Biochemist: A phenylalanine at the end of a target helix stands out at this site, lying against the first helix of a 64-residue minibinder. The target is a putative DNA-binding protein from Hyphomicrobiales.

Target sequence: MTNKLAFKNLVLHTEKASDLLTAMANEKRLQILCALSDEELSVSRLADKVELSQSALSQHLAKLRALKLVSTRRDAQMIYYSVDSPMIEPVLDALNLVFTQHEAPGVVYKNK

Starting binder: SNHFKLPMALVNPESVRFTKLLARLLVEGDEEAFREMVGLAPGKSEEQVRELVISAYERFKAAQ

The predicted pose of the binder on its target:
């Protein structure tokens, strides 16, 4: 079955783009990126916001760091994380268009 | 200030699934992923979802 435009013509043919999209397609990593889009956060604050242990968070952050989706800044004994890639934006904008701008005047989301 | 504004409250099972399907579509060209994406966006027509996918594709290409 084919679309009006075959989607194989819209395939990103770079391993980098594939790796980034695949990494972002995870509940906790997407939460991390959303939290960091608002502000730079320490590991302990970020772990609280996304409801992960610091150990579990560190595993996700290592993957995001390797893909250069996030970067770090040291301030004394603290490590702070921030978002470091414009390639996050197309994904977040698409989600915003589907899940906020259509539904209602207010931003109200419900689980099933 | 940031330019991508998805409140963390929008990260829920449906939006995560949509992101997984978008990745499958743009990495593998999987038409079944597109059909599932349309189902997750009941307030959007198929053509509107297609336009969102094309826009994401073009912006990913431009950002590389």
């Amino acid at each position: 079955m084919t679309n009006k435009l075959a989607f194989k013509n819209l395939v990103l043919h770079t391993e980098k783009a594939s790796d980034l999209l695949t990494a972002m397609a995870n509940e906790k990593r997407l939460q991390i990126l959303c939290a960091l889009s608002d502000e730079e956060l320490s590991v302990s604050r970020l772990a609280d916001k996304v409801e992960l242990s610091q150990s579990a968070l560190s595993q996700h952050l290592a993957k995001l760091r390797a893909l250069k989706l996030v970067s770090t800044r040291r301030d004394a004994q603290m490590i702070y994380y921030s978002v470091d890639s414009p390639m996050i934006e197309p994904v977040l904008d698409a989600l915003n268009l589907v899940f906020t701008q259509h539904e209602a005047p207010g931003v109200v989301y419900k689980n099933k | 200030s940031n330019h991508f504004k998805l409140p963390m409250a929008l990260v829920n099972p449906e939006s995560v699934r949509f992101t997984k399907l978008l990745a499958r579509l743009l990495v593998e060209g999987d038409e079944e992923a597109f059909r599932e994406m349309v189902g997750l966006a009941p307030g959007k027509s198929e053509e509107q979802v297609r336009e969102l996918v094309i826009s994401a594709y073009e912006r990913f290409k431009a950002a590389q």

Structural biologist: That is the target's Phe99, part of a largely hydrophobic surface met by the binder's three helices and opening loop. All the structures are computed, and every effect on binding is a prediction that no experiment has checked.

Biochemist: Binder Arg35, in helix 2, has no stable contact with the target. What is your verdict on R35K: a help, a hindrance, or neither?

Structural biologist: Neither, really, in the prediction. Lysine keeps the positive charge and is just as uninvolved, which probably explains it. The starting design remains the current lead.

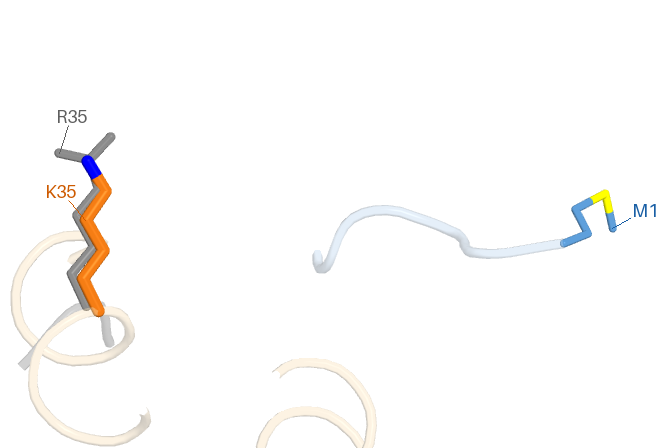
R35K is shown with target Met1, with the old side chain in gray, the new one in orange and the target in blue. These views use one predicted model apiece and draw its polar contacts as dashes; the text counts only contacts that most of the models share.

Biochemist: Binder Val16, in helix 1, rests against target Glu27. Is V16R an improvement or a regression?

Structural biologist: A regression in predicted binding, so valine stays. Arginine touches target Asn26 and Glu27, and binder Pro7 picks up target Thr100, but no salt bridge to the glutamate appears. The long, charged side chain may pay for being confined without getting a charge pair in return.

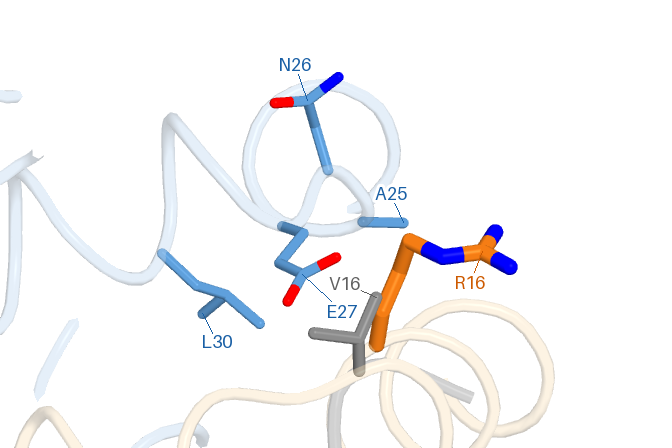
V16R is shown with target Ala25, Asn26, Glu27 and Leu30.

Biochemist: In helix 3, binder Leu52 contacts target Leu97. Is the L52V mutant a poorer binder than the current lead?

Structural biologist: No, it is predicted to be a better one, and it becomes the current lead. Valine keeps target Leu97 and adds Ala94 and Val98, while binder Pro42 meets target Phe99. Since a smaller residue reaches more of the surface, I infer that it lets the binder settle closer to that target helix.

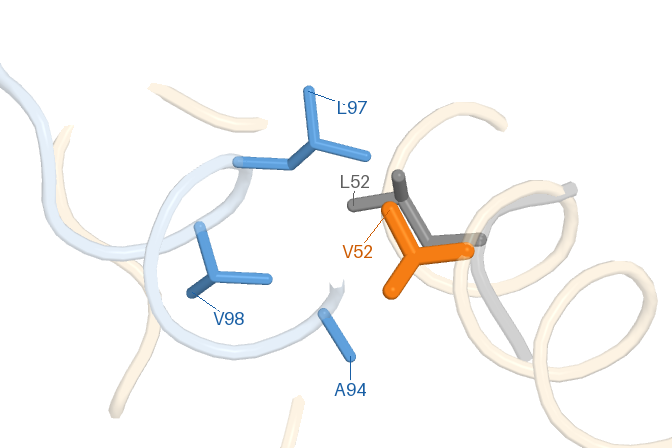
L52V is shown with target Ala94, Leu97 and Val98.

Biochemist: Binder Tyr57, also in helix 3, lies against target Leu10 and Leu12. True or false: Y57V would favor binding.

Structural biologist: False; modeled binding is about the same, and tyrosine stays. Valine holds only target Leu10, and binder His3 loses its hydrogen bond and packing with target Glu89. The contacts don't explain why those losses cost so little.

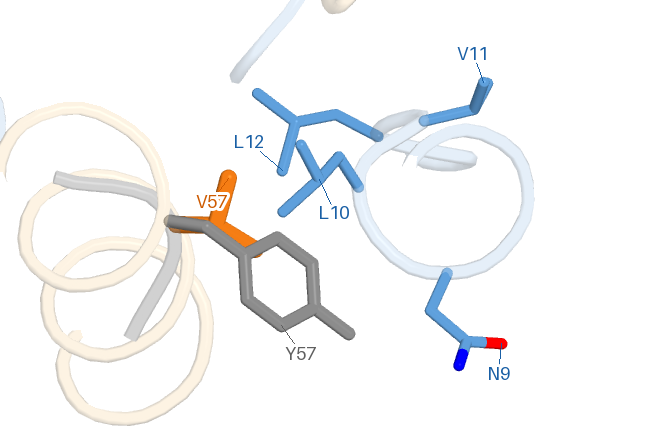
Y57V is shown with target Asn9, Leu10, Val11 and Leu12.

Biochemist: Binder Lys20, in helix 1, sits against target Ala25. Should K20F go into an affinity-maturation round?

Structural biologist: No; it is predicted to undermine binding severely. The mutant cannot be placed reliably on the target, so there are no new contacts to interpret. Perhaps a rigid ring cannot fit where a flexible lysine can bend its charge toward water, but that is conjecture.

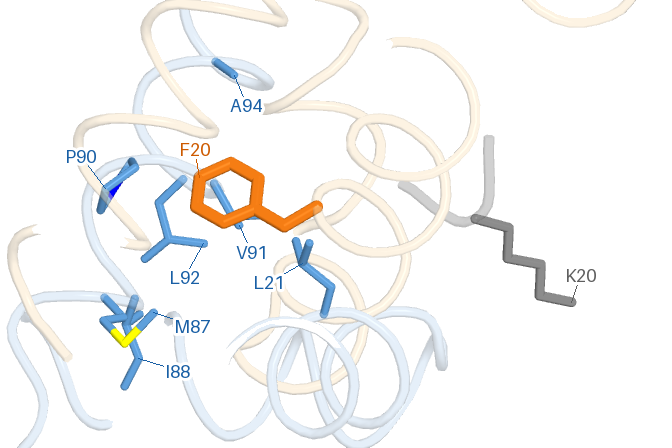
K20F is laid onto the earlier design's pose, with target residues including Leu21, Met87, Pro90 and Val91.

Biochemist: Binder Phe60, in helix 3, contacts target Leu12, Leu21, Met87, Pro90 and Val91. Is F60L a help, a hindrance, or neither?

Structural biologist: A help, by the prediction, making L52V/F60L the current lead. Leucine gives up target Leu21 but keeps the rest, while binder Thr19 gains target Met24 and binder Gln64 gains target Met87. A smaller side chain that is still hydrophobic probably suits this pocket and lets the surrounding interface close up.

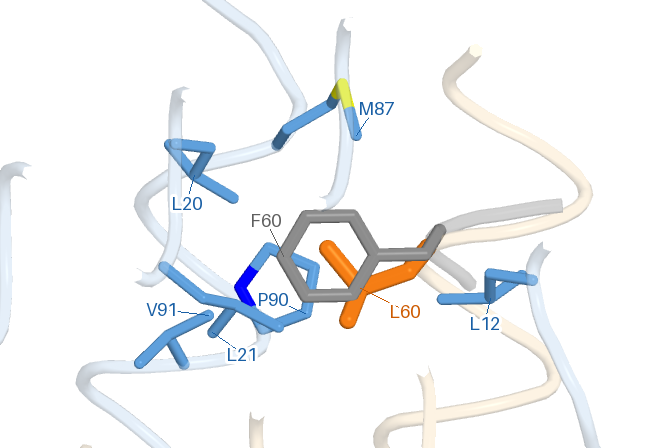
F60L is shown with target Leu12, Leu20, Leu21, Met87, Pro90 and Val91.

Biochemist: Binder Leu60 now sits among target Leu12, Met87, Pro90 and Val91. Is L60S an improvement or a regression?

Structural biologist: A regression in computed binding, so leucine is kept. Serine reaches only target Leu12, likely leaving the pocket underfilled and a hydroxyl in greasy surroundings. Taken with phenylalanine, that suggests a preference for a medium-sized hydrophobic residue.

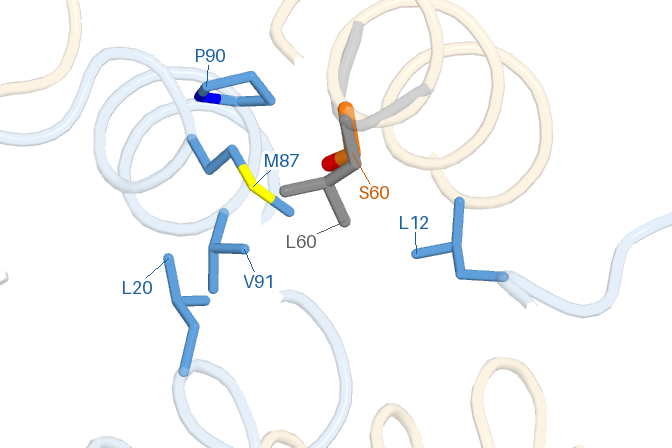
L60S is shown with target Leu12, Leu20, Met87, Pro90 and Val91.

Biochemist: Binder Val27, in helix 1, touches target Ser18. Does V27E make a poorer binder?

Structural biologist: No, the prediction is an equivalent binder, and the current lead stands. Glutamate only grazes target Val11 and Ser18. The position may be open enough for its charge to stay in water.

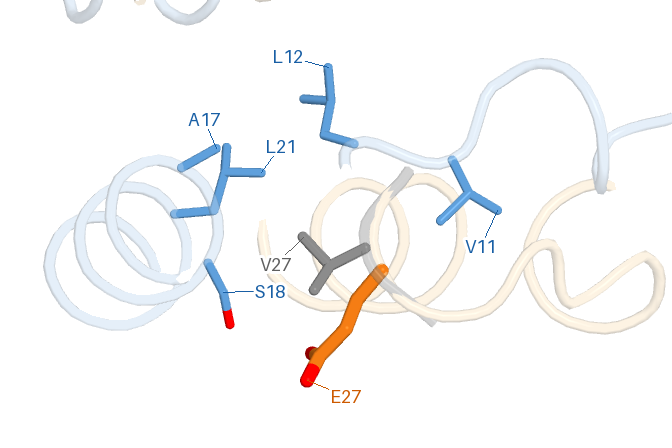
V27E is shown with target Val11, Leu12, Ala17, Ser18 and Leu21.

Biochemist: In the opening loop, binder Met8 leans on target Gln31. True or false: M8Q would favor binding.

Structural biologist: False; binding is expected to be unaffected, so methionine stays. Glutamine makes only glancing contact with target Lys49, and binder Leu10 loses target Phe99. Those loop contacts seem to contribute little.

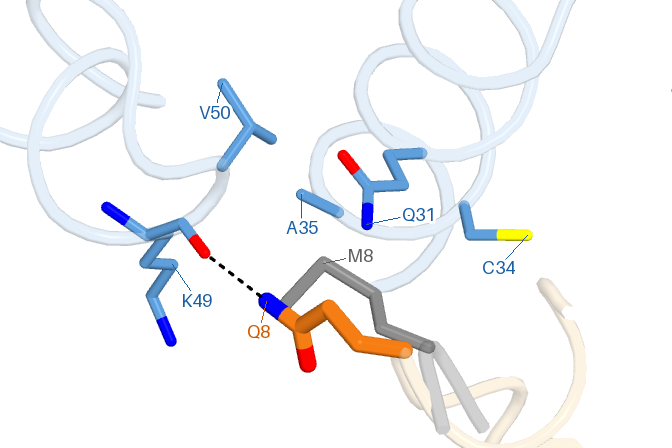
M8Q is shown with target Gln31, Cys34, Ala35, Lys49 and Val50.

Biochemist: Binder Glu31, in helix 2, lies against target Phe7. Does E31L belong in a maturation round?

Structural biologist: It is optional; predicted binding hardly moves, and it isn't carried forward. Leucine meets the same ring. The carbon stretch of glutamate may already supply what packing is available there.

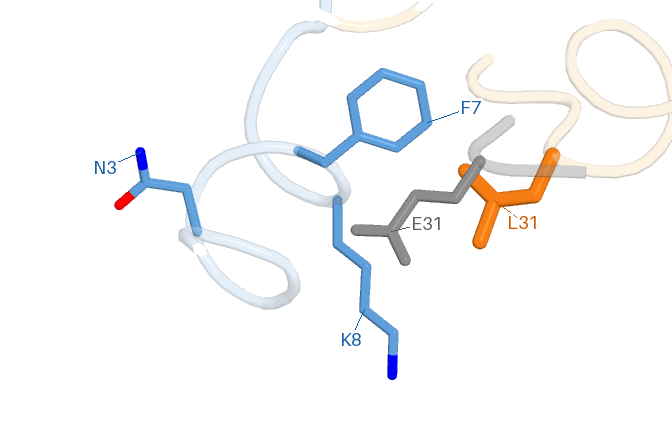
E31L is shown with target Asn3, Phe7 and Lys8.

Biochemist: Binder Val53, in helix 3, just brushes target Phe7. What is your verdict on V53F?

Structural biologist: Neither help nor hindrance in the prediction, so valine stays. The new ring lies against target Phe7 and Leu10, and binder Leu26 gains target Leu21. However, binder Glu14 loses target Phe99 and binder Ala63 loses target Met87, so the gains and losses may cancel.

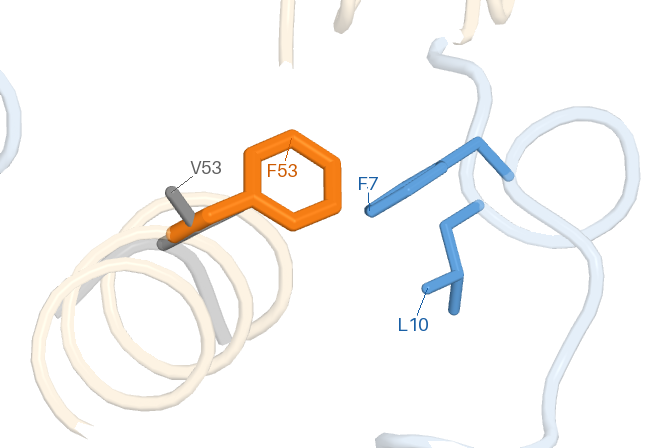
V53F is shown with target Phe7 and Leu10.

Biochemist: Back to binder Met8, against target Gln31. Is M8Y an improvement or a regression?

Structural biologist: Neither; it is predicted to perform on par, and isn't adopted. Like glutamine, tyrosine skims target Lys49 while binder Leu10 loses target Phe99. With such different side chains behaving alike, this position appears permissive.

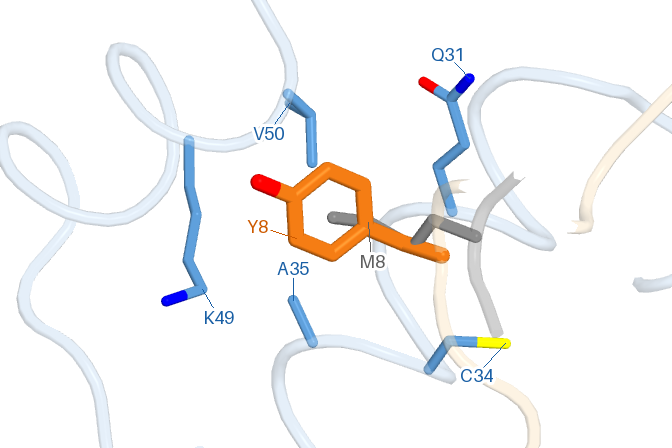
M8Y is shown with target Gln31, Cys34, Ala35, Lys49 and Val50.

Biochemist: And binder Val27 again, beside target Ser18: is the V27T mutant a poorer binder?

Structural biologist: No, an equivalent one as modeled, leaving the current lead unchanged. Threonine keeps target Ser18, probably because it is shaped like valine. Binder Phe4 gains target Val83 and Ile88, which may offset binder Glu14, Thr19 and Glu31 losing target Phe99, Met24 and Phe7, respectively.

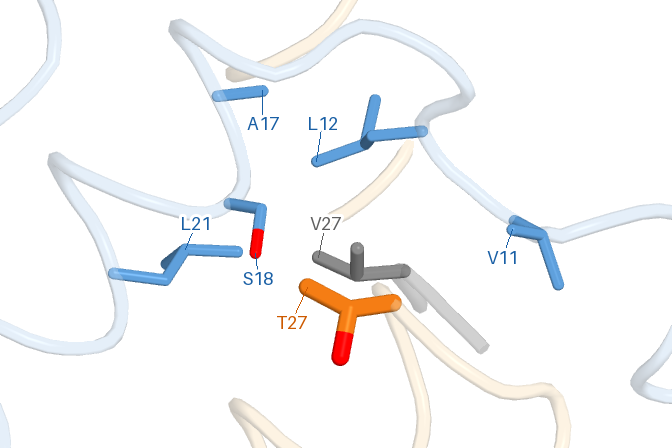
V27T is shown with target Val11, Leu12, Ala17, Ser18 and Leu21.

Biochemist: Binder Ala56, in helix 3, scarcely reaches target Pro90 and Ala94. True or false: A56W would favor binding.

Structural biologist: False; it is predicted to disfavor binding strongly, so alanine stays. Tryptophan contacts target Leu12, Leu21, Pro90, Val91 and Ala94. But farther along the helix, binder Arg59, Leu60 and Ala63 lose their packing against target Asp93, Val91 and Met87, respectively. The bulky ring probably acts as a wedge, making its own contacts while prying its neighbors away.

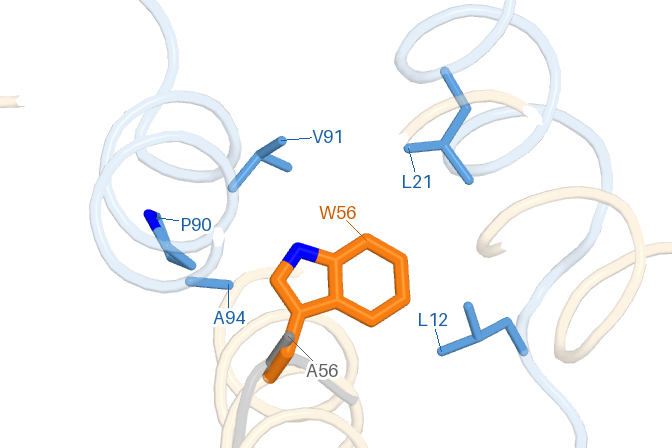
A56W is shown with target Leu12, Leu21, Pro90, Val91 and Ala94.

Biochemist: Binder Arg50, in helix 3, lightly touches target Asn3 and Phe7. Should R50E go into a maturation round?

Structural biologist: Optional; computed binding seems unaffected, and arginine is retained. Glutamate hydrogen-bonds to target Asn3 and rests against both it and Phe7. Binder Met8 gains target Val50, while binder Pro42 loses target Phe99. The new hydrogen bond may bring little because it merely replaces one to water.

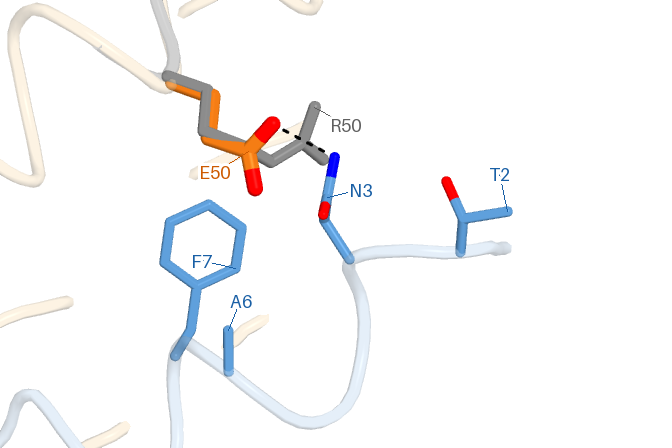
R50E is shown with target Thr2, Asn3, Ala6 and Phe7.

Biochemist: Binder His3, in the opening loop, has only faint contact with target Asp38 and Glu89. Is H3T a help or a hindrance?

Structural biologist: Neither, really, by the prediction, so histidine stays. Threonine has equally faint contact with target Asn96. This end of the binder is probably only loosely held.

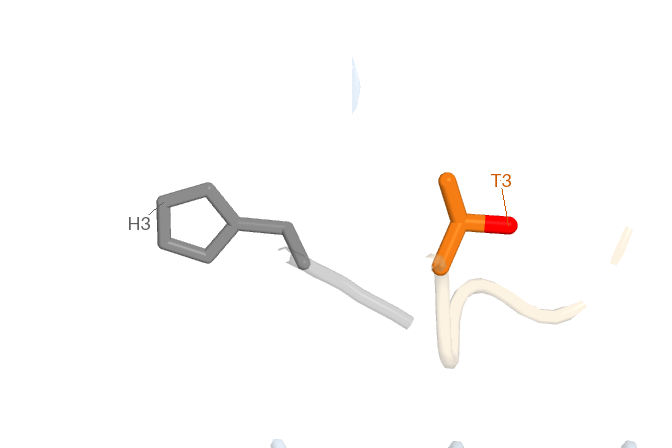
H3T is shown with the old binder laid onto the new pose and no target residue near enough to draw.

Biochemist: Binder Ile54, in helix 3, grazes target Leu10. Is I54W an improvement or a regression?

Structural biologist: Neither; expected binding is on par, and isoleucine is kept. Tryptophan lies more fully against target Leu10. It presumably sits at the rim, where bulk finds room but adds little.

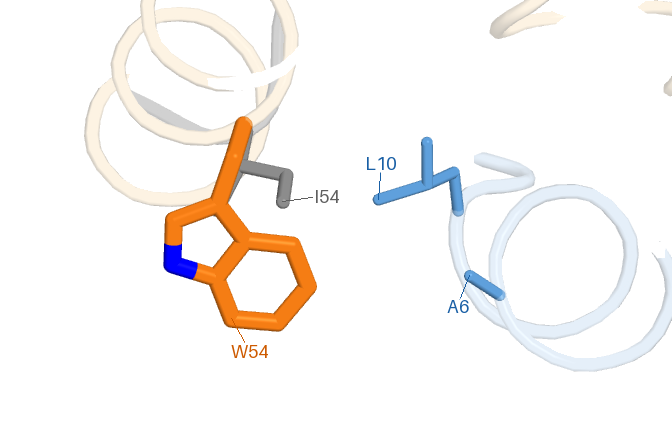
I54W is shown with target Ala6 and Leu10.

Biochemist: Binder Phe4, in the opening loop, skims target Ser37, Asp38, Glu89, Leu92 and Asp93. Is the F4Q mutant a poorer binder?

Structural biologist: No, it is predicted to be equivalent, and the mutation isn't carried forward. Glutamine settles against target Asp38. The ring was probably never buried enough among those mostly polar residues to be missed.

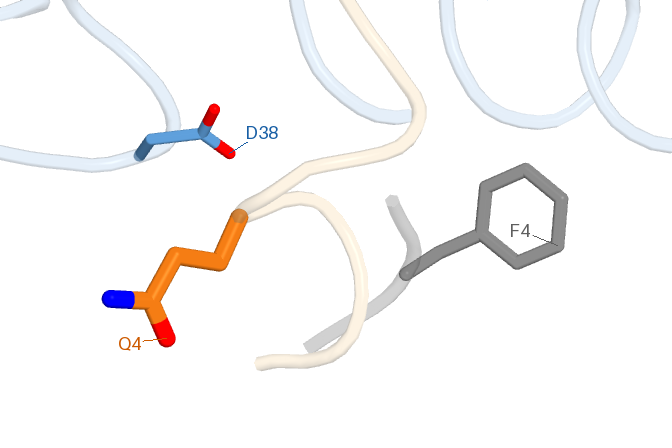
F4Q is shown with target Asp38, with the old binder laid onto the new pose.

Biochemist: Which design comes out best overall?

Structural biologist: The L52V/F60L mutant. It is predicted to bind far better than the starting design, and its interface is modeled with confidence.

Its sequence: SNHFKLPMALVNPESVRFTKLLARLLVEGDEEAFREMVGLAPGKSEEQVREVVISAYERLKAAQ

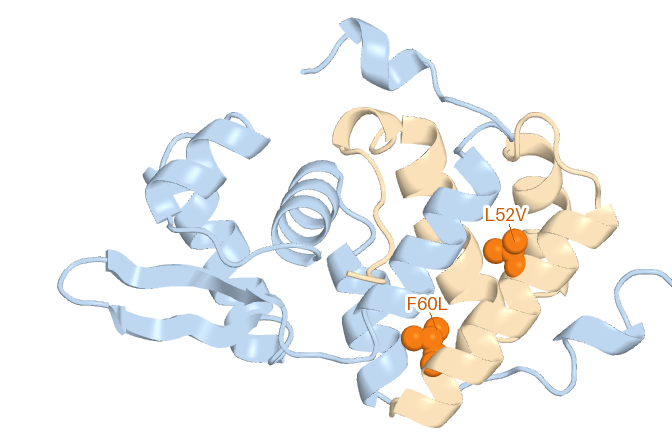
The whole final complex is shown with the target in pale blue, the binder in pale orange and the L52V/F60L side chains as orange spheres.

Biochemist: So what does this target want from a binder?

Structural biologist: The predictions favor hydrophobic side chains of modest size along the binder's helix 3. That means Val52 against target Ala94, Leu97 and Val98, a small residue such as alanine at binder position 56, and binder Leu60 among target Leu12, Met87, Pro90 and Val91. In helix 1, they favor keeping binder Val16 by target Glu27 and binder Lys20 by target Ala25.

Other modeled contacts complete the interface, though no mutation here tests them directly. Binder Leu6 lies against target Cys34 and Leu95, binder Phe18 meets target Leu95, Val98 and Phe99, and binder Leu26 makes a backbone hydrogen bond with target Leu12. Binder Lys5 and Arg59 form salt bridges with target Asp38 and Asp93, respectively.

The replacements at binder positions 3, 4, 8, 27, 31, 35, 50, 53, 54 and 57 make little predicted difference. The predictions argue against arginine at 16 and serine at 60, and most strongly against phenylalanine at 20 and tryptophan at 56.